Mutations in a minibinder designed against a transketolase subunit

The target was the C-terminal subunit of transketolase (TktA, tktB) from the uncultured marine thaumarchaeote KM3_46_G10, or possibly one domain of it.

Target sequence: MARSKVPTVYSDSQEFEIGKGITLRDGNDCTIAATGITVKMALDAAEKLQQDGISCRVIDCFTIKPIDKDILEKSARETGGIVTCEEHNIMGGFGSAVAEVVSESYPVPIRRIGAQDKFGESARDNEIPQLLEKHGITSINIEKTVKDIRSKQ

Starting binder sequence: MSEEERKRLQEEAARIYEEIEREYGEALRKKLREYGMSDPEEYKKAIEEGQLFELFELIVVVRVMAVKNPGDERLKRLLRILQRIAEALQ

Predicted structure:
Amino acid sequence: MARSKVPTVYSDSQEFEIGKGITLRDGNDCTIAATGITVKMALDAAEKLQQDGISCRVIDCFTIKPIDKDILEKSARETGGIVTCEEHNIMGGFGSAVAEVVSESYPVPIRRIGAQDKFGESARDNEIPQLLEKHGITSINIEKTVKDIRSKQ
Amino acid sequence: MSEEERKRLQEEAARIYEEIEREYGEALRKKLREYGMSDPEEYKKAIEEGQLFELFELIVVVRVMAVKNPGDERLKRLLRILQRIAEALQ
């Protein structure tokens, strides 16, 4: 192959994998973009929404810095709406980064699910599920939010 | 991808996963539990049978483990194979 004498693809692939999101589930009706422990909630929500005839794309963005701009633009273009879900504060976090990328590439309706705590409330491991529910970070709320964003389209 | 190639990849992924489960056992179980996912024992069968939802879950966790253990090429290889299998099954 005349493209490279050095395995540059190896180095690029490693950086690309870390900075790249993954489409876990295909769908054209809405995108659920999740990170961290909320990815499981997104998968659960998409499965239930499919039973209602709503086919959601689920992407795991993995990192906020760097954020995968290509997967977000493609998902926005192909589904027409994005729900973001994160366990952290929605101000200045994952949802904000998604909104910034999408607004500059392919603007679509965006709804953000995440903590409202401005200073990052600290909790013990056994209290985390209750805090997530308190802030509406749940698969049920993801389902409701997807249905809400679709009703306004 | 042909069905023959997909099944070959499933067999390779299952072998690597078994090694990872044995070596990382407690760490793998802790991470799966943190994400609200199934126990490690469920995922070898899921790979072998092509259970797409469970493959999605495993991809999430294996990617995190590969980042935390960059010297273990088995994790990167497993991740790549799982992604190819999941893509083929969709």

All structures and effects on binding described here came from computation, and none was measured.

The first variant, F53I/F56H, altered the binder's fourth helix, where F53 lay against target L43 and F56 against target L24, R25 and L43. The pair was predicted to be damaging, and the starting design remained the parent, the design from which each new variant was made. The variant could not be placed reliably on the target. A polar histidine may have been a poor partner for the leucines, although the two mutations were not separated.

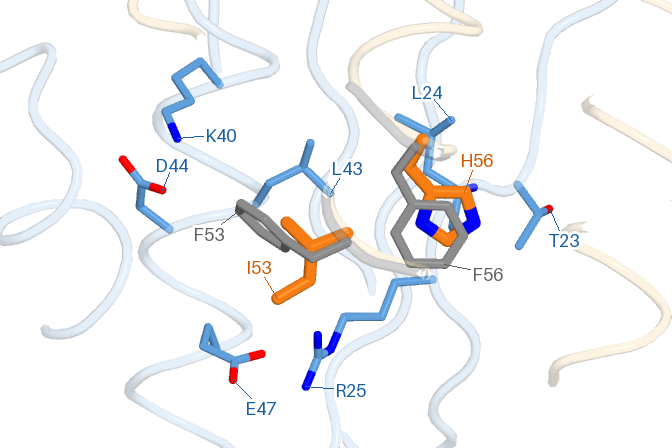
F53I/F56H overlaid on the parent's pose near target L24, R25 and L43, with old side chains in gray, new ones in orange and target residues in blue. Here and below, any dashes link polar atoms that lie close in one sampled model; only those that persist from model to model count as bonds in the text.

In V64K/Q90P, the binder gave up a valine that touched target F62 and a terminal glutamine that hydrogen-bonded to the backbone of target D26. Predicted affinity was lower, and no dependable binding mode emerged. Lysine would bring charge to an aromatic contact, and proline has no side-chain group for hydrogen bonding, so either could have been responsible.

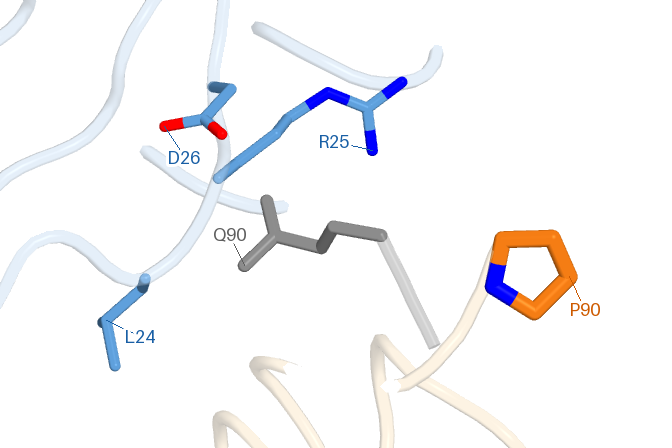
Q90P overlaid on the parent's pose beside target L24, R25 and D26.

K31V replaced a lysine in the binder's second helix that had no consistent contact with the target. The modelled interface deteriorated, and the binder's placement became uncertain. The contacts did not explain this, though valine's low helix propensity might have had an indirect effect.

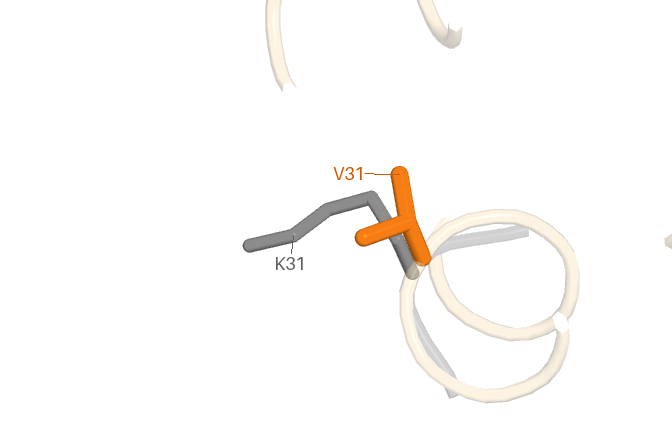
K31V overlaid on the parent's pose, with no target residue close enough to be drawn.

F53Y/R63M changed the binder's phenylalanine on target L43 together with an arginine that lay against target I22 and F62 and hydrogen-bonded to the backbone of target E17 and K20. This combination was predicted to be damaging and gave no reliable complex. Methionine can imitate the greasy stem of arginine but not its hydrogen-bonding tip, a plausible loss whatever the tyrosine contributed.

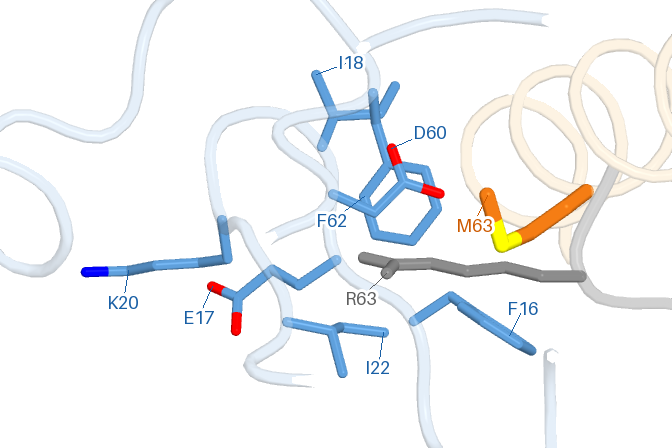
R63M among target E17, K20, I22 and F62.

M37Y/I59S/V60K replaced binder M37, which rested on target K40, along with I59 and V60, which both met target L24; V60 also reached target V39. Predicted affinity fell, and the variant had no well-defined position. Serine and lysine probably suited this hydrophobic surface poorly, since one would leave it uncovered and the other would risk burying a charge.

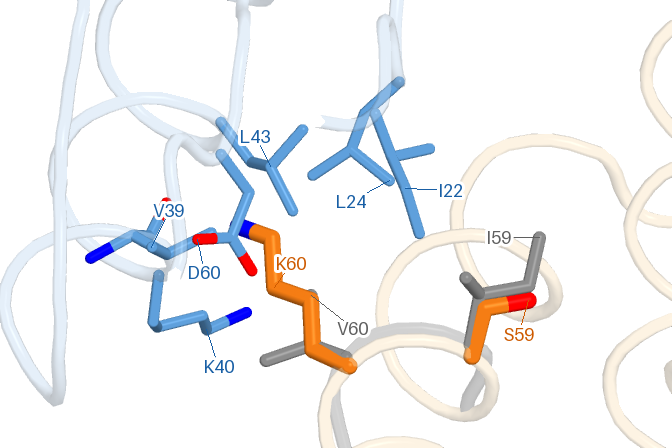
V60K and I59S overlaid on the parent's pose near target I22, L24 and V39.

F56H/R63L/V64P affected the binder's contacts with target L24, R25 and L43 at position 56, the backbone hydrogen bonds of R63, and the contact of V64 with target F62. The modelled interface worsened, leaving no trustworthy arrangement to inspect. Leucine cannot make the arginine's hydrogen bonds, and proline tends to break a helix, so there were several possible causes.

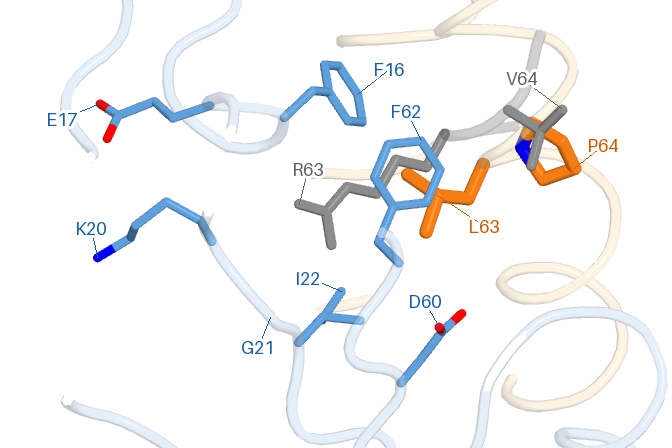
R63L and V64P near target E17, K20, I22 and F62.

In Y35E/G36A/F53M, binder Y35 had covered target G36 and I37, the binder's own G36 had just grazed target K40, and F53 had met target L43. The set was predicted to be damaging, and docking became ambiguous. Exchanging an aromatic ring for a carboxylate over a nonpolar spot was one likely cost; losing a flexible loop glycine could have been another.

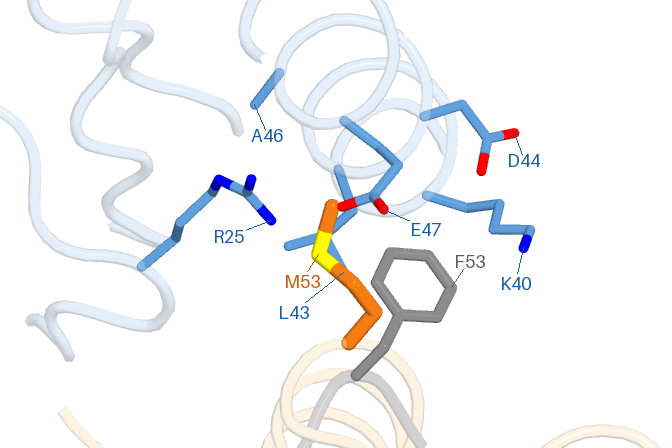
F53M overlaid on the parent's pose near target L43, D44 and E47.

I59L/R80K made two conservative substitutions, at the binder's isoleucine on target L24 and at a fifth-helix arginine without a persistent partner. Predicted affinity was lower, so the starting design was still the parent. With no credible model of the complex, the cause stayed unclear, although the shape of the side chain at 59 may have mattered.

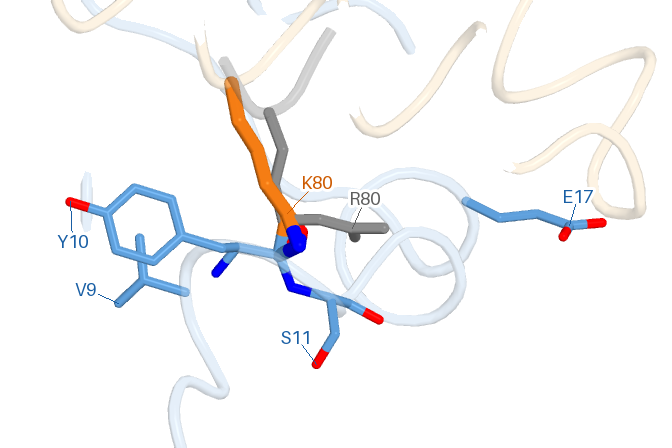
R80K near target V9, Y10, S11 and E17.

F53Q/Q83S/A86S combined a change at the contact with target L43 with two in the binder's fifth helix, where Q83 only brushed target I22 and A86 had no regular contact. The modelled interface improved greatly, and this variant became the parent. Q53 lay against target L43 and E47 and hydrogen-bonded to D44, E47 and the backbone of L43. Neither serine engaged the target consistently, while binder Q90 settled against target D26.

Glutamine plausibly suited this target helix because its methylene groups could cover the leucine while its amide donated hydrogen bonds to the neighbouring acids. Isoleucine, tyrosine and methionine, each tried here in a rejected combination, lacked that amide. The accompanying serines nevertheless prevented assigning the gain to Q53 alone.

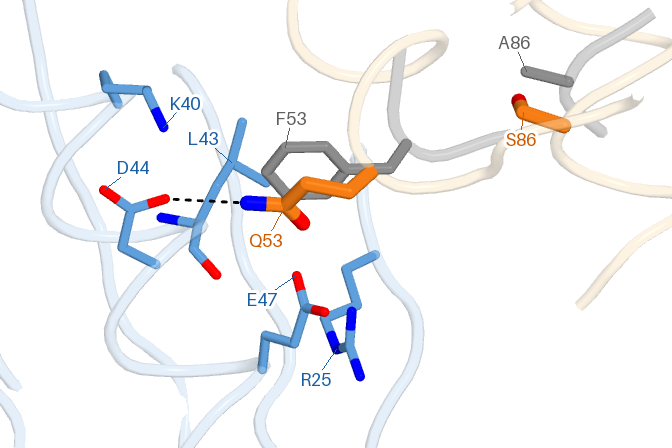
F53Q and A86S, with target R25, L43, D44 and E47.

V64H enlarged a binder side chain that now made only glancing contact with target F62. It was predicted to be damaging and was not kept. The histidine did pack against F62, binder L79 reached target F16, and R63 gained a hydrogen bond to the backbone of target E15, but Q90 lost its packing on target D26. The added contacts did not account for the result; the larger ring may have disturbed the binder's overall seating.

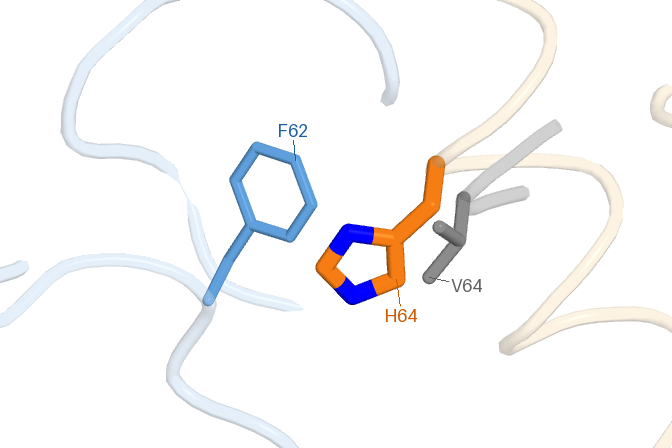
V64H beside target F62.

Q51K/F56A changed a binder loop glutamine that stood clear of the target and the phenylalanine spanning target L24, R25 and L43. Predicted affinity was higher, and both mutations passed into the new parent. K51 found no lasting partner, and A56 retained the leucines while losing R25. Elsewhere, binder I59 gained target I22 and L79 gained target F16, although Q53 lost its hydrogen bond to the L43 backbone. Removing the ring may have let the helix sit more snugly, which the bulky histidine tried earlier would not have allowed. An indirect contribution from K51 remained possible.

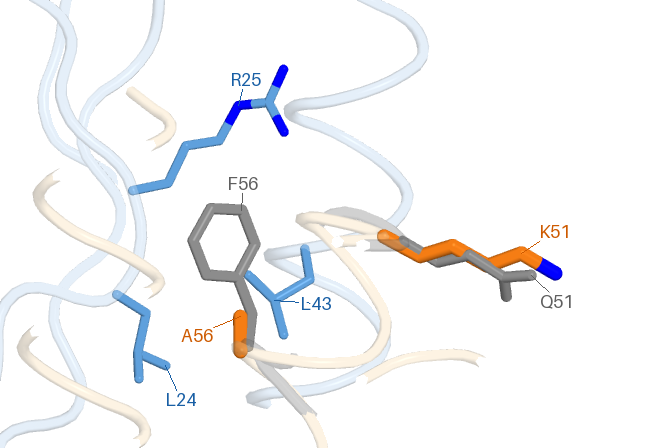
F56A and Q51K, with target L24, R25 and L43.

S83L replaced a serine in the binder's fifth helix that did not reliably reach the target. The mutation was predicted to be advantageous and was carried forward. L83 packed against target F16 and I22, while binder R63 gained packing on target I18 and hydrogen bonds to the backbone of I18 and D60. As the only mutation, the leucine could be credited with the gain. It probably covered a hydrophobic patch that serine was too short to reach and the original glutamine too polar to suit.

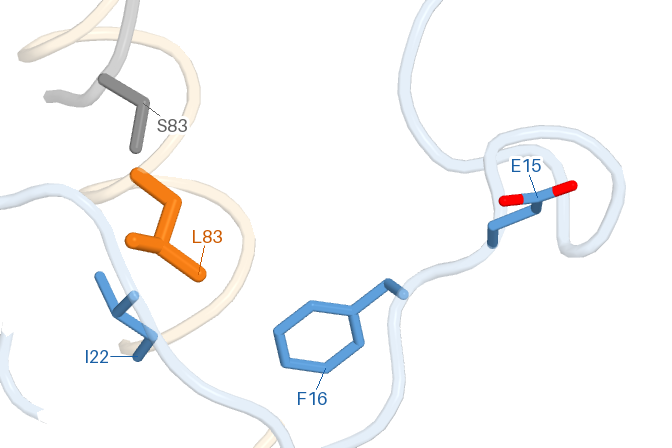
S83L near target E15, F16 and I22.

L79E altered the binder leucine one helical turn away, which rested on target F16 and I18. The modelled interface deteriorated, and the parent kept its leucine. The binder shifted, E79 lay near the similarly charged target E17, and R63 lost its contacts with target I18 and its hydrogen bond to the D60 backbone. Lost hydrophobic packing and charge repulsion probably acted together.

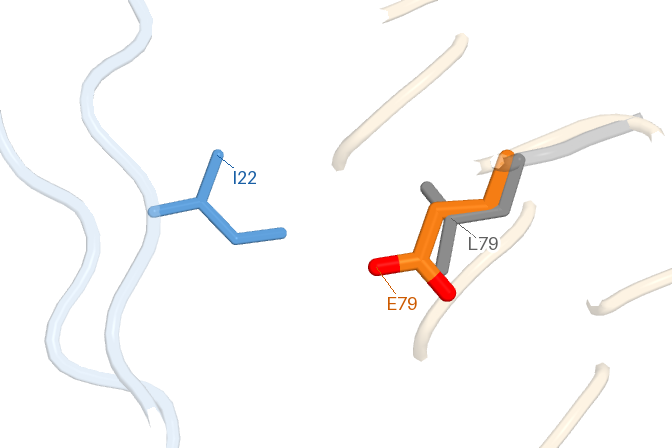
L79E with target I22, the parent being overlaid on the variant's pose.

S2G changed a serine at the binder's N-terminus that had no steady partner on the target. It was predicted to be tolerated, with essentially no change, and was not adopted. The glycine likewise made no regular contact. Binder L79 lost its packing on target I18, apparently at little cost.

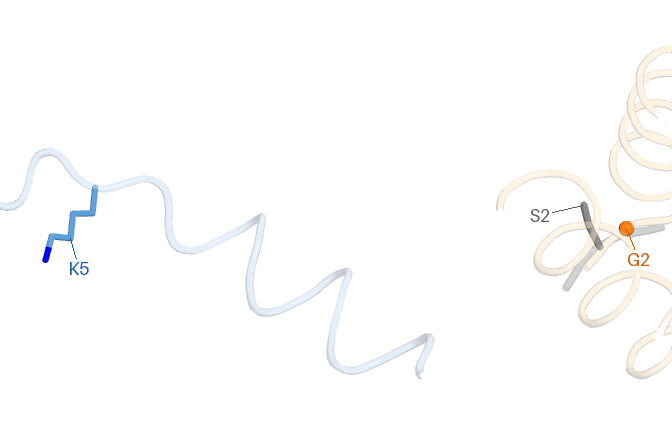
S2G near target K5.

M37F/I59E/Q90A replaced the binder's methionine on target K40, its isoleucine on target I22 and L24, and its glutamine that lay along target R25 and D26 and hydrogen-bonded to the D26 backbone. Predicted affinity was much lower, and no convincing complex formed in the model. A carboxylate against two aliphatic residues was a likely liability, though alanine also removed the terminal side chain's capacity to hydrogen-bond.

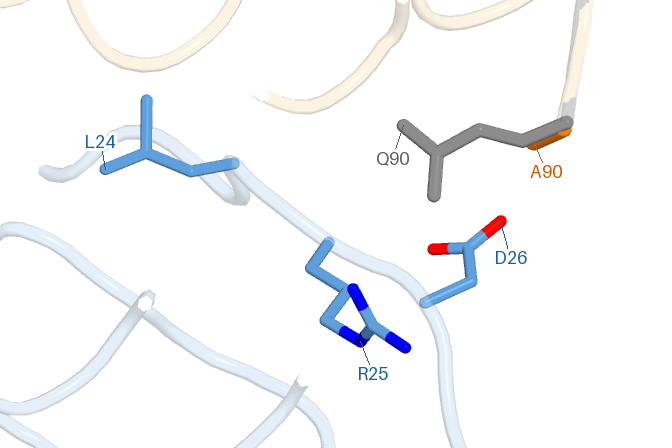
Q90A overlaid on the parent's pose beside target L24, R25 and D26.

In Y35H/K76F/R84L, binder Y35 had packed against target G36 and I37, K76 had no stable contact, and R84 had skimmed target V9. The combination was predicted to be severely damaging and left the binding mode unresolved. Histidine may have covered I37 less well than tyrosine, and making two charged positions hydrophobic could have affected the binder itself.

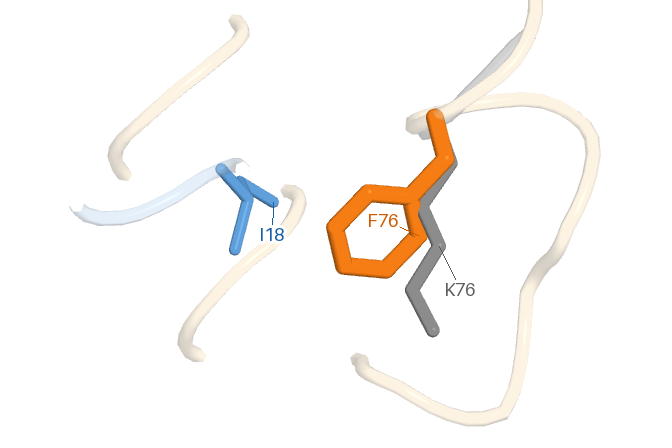
K76F overlaid on the parent's pose near target I18.

E23K/V64H/L83M changed a glutamate in the binder's first helix, away from the interface, the valine at the fringe of target F62, and the leucine on target F16 and I22. The modelled interface deteriorated, and the parent was retained. The binder moved, neither K23 nor H64 held a contact, and M83 met target E15 and I22 but not F16. Binder A66 and K76 took up F16, while R63 and V67 lost target I18. This rearrangement may have been the cost, but since V64H had already been unfavorable alone, methionine could not be singled out.

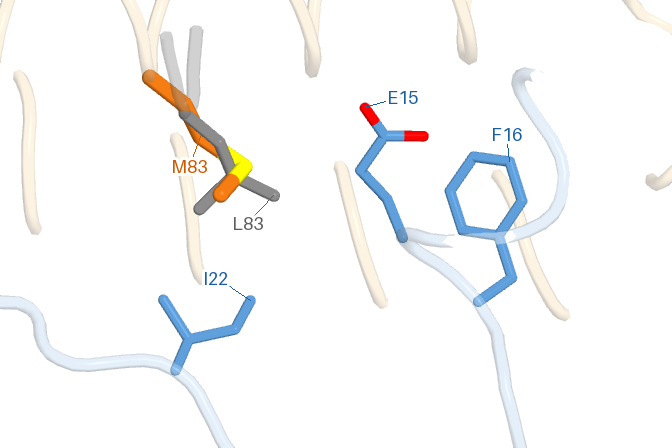
L83M near target E15, F16 and I22.

Y35L/Q53F/V67A replaced the binder's tyrosine on target G36 and I37, its glutamine that touched target L43 and hydrogen-bonded to D44, and its valine on target I18 and F62. Predicted affinity dropped sharply, and the variant was rejected. L35 kept only I37, A67 kept only F62, and F53 packed on L43 and E47 without the hydrogen bond. Binder L79 also lost target I18, and R63 lost its bond to that residue's backbone. The result was consistent with a preference for glutamine at 53, although the two smaller side chains could have contributed as well.

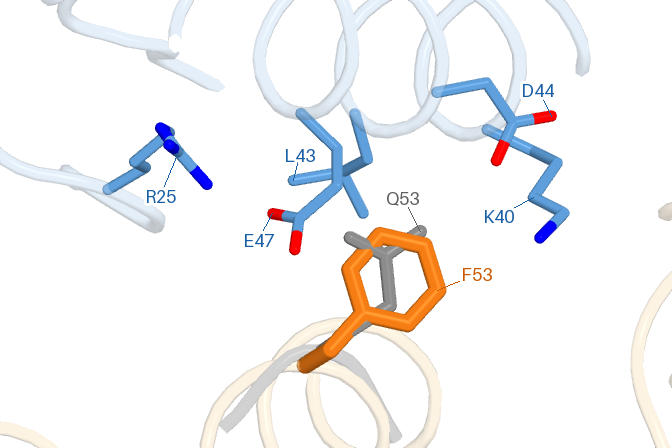
Q53F near target L43, D44 and E47.

The best design overall was the parent established by S83L, which differed from the start by Q51K/F53Q/F56A/Q83L/A86S. Its predicted affinity was much higher than that of the starting design, and its interface was modelled with confidence.

Final binder sequence: MSEEERKRLQEEAARIYEEIEREYGEALRKKLREYGMSDPEEYKKAIEEGKLQELAELIVVVRVMAVKNPGDERLKRLLRILLRISEALQ

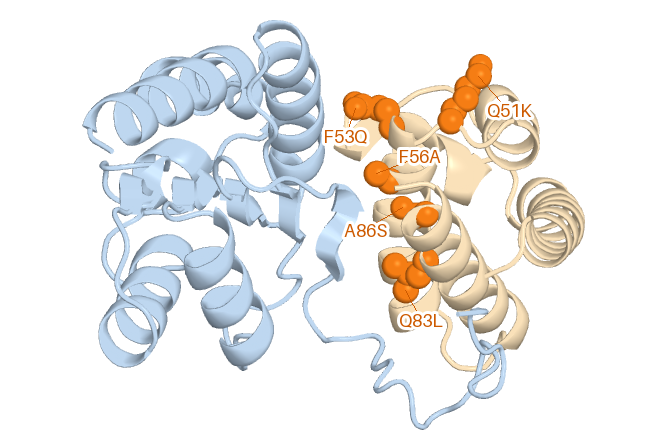
The final complex, with the target in pale blue, the binder in pale orange and the side chains that differ from the start as orange spheres.

Taken together, the predictions favored hydrophobic coverage of the target's strand and loop surface. Binder I59 and V60 covered target I22, L24 and V39, while V67, L79 and L83 covered F16, I18, I22 and F62. The leucines at 79 and 83 had the clearest support, each from a single mutation. A small nonpolar residue appeared sufficient at 56, facing target L24 and L43, and valine was preferred to histidine at 64.

Around this core, the favored design used side chains that could both pack and make polar bonds: Q53 at target L43 and D44, R63 at the backbone of target I18 and K20 and in a salt bridge with D60, and Q90 at target D26. Binder Y35 covered target G36 and I37, and M37 and E57 met target K40, the latter through a salt bridge that was never varied. The predictions argued against an acid at 79 near target E17 and, less firmly because the mutations came in groups, against polar or charged residues at 59 and 60, replacing Y35 or R63, and proline within the fourth helix.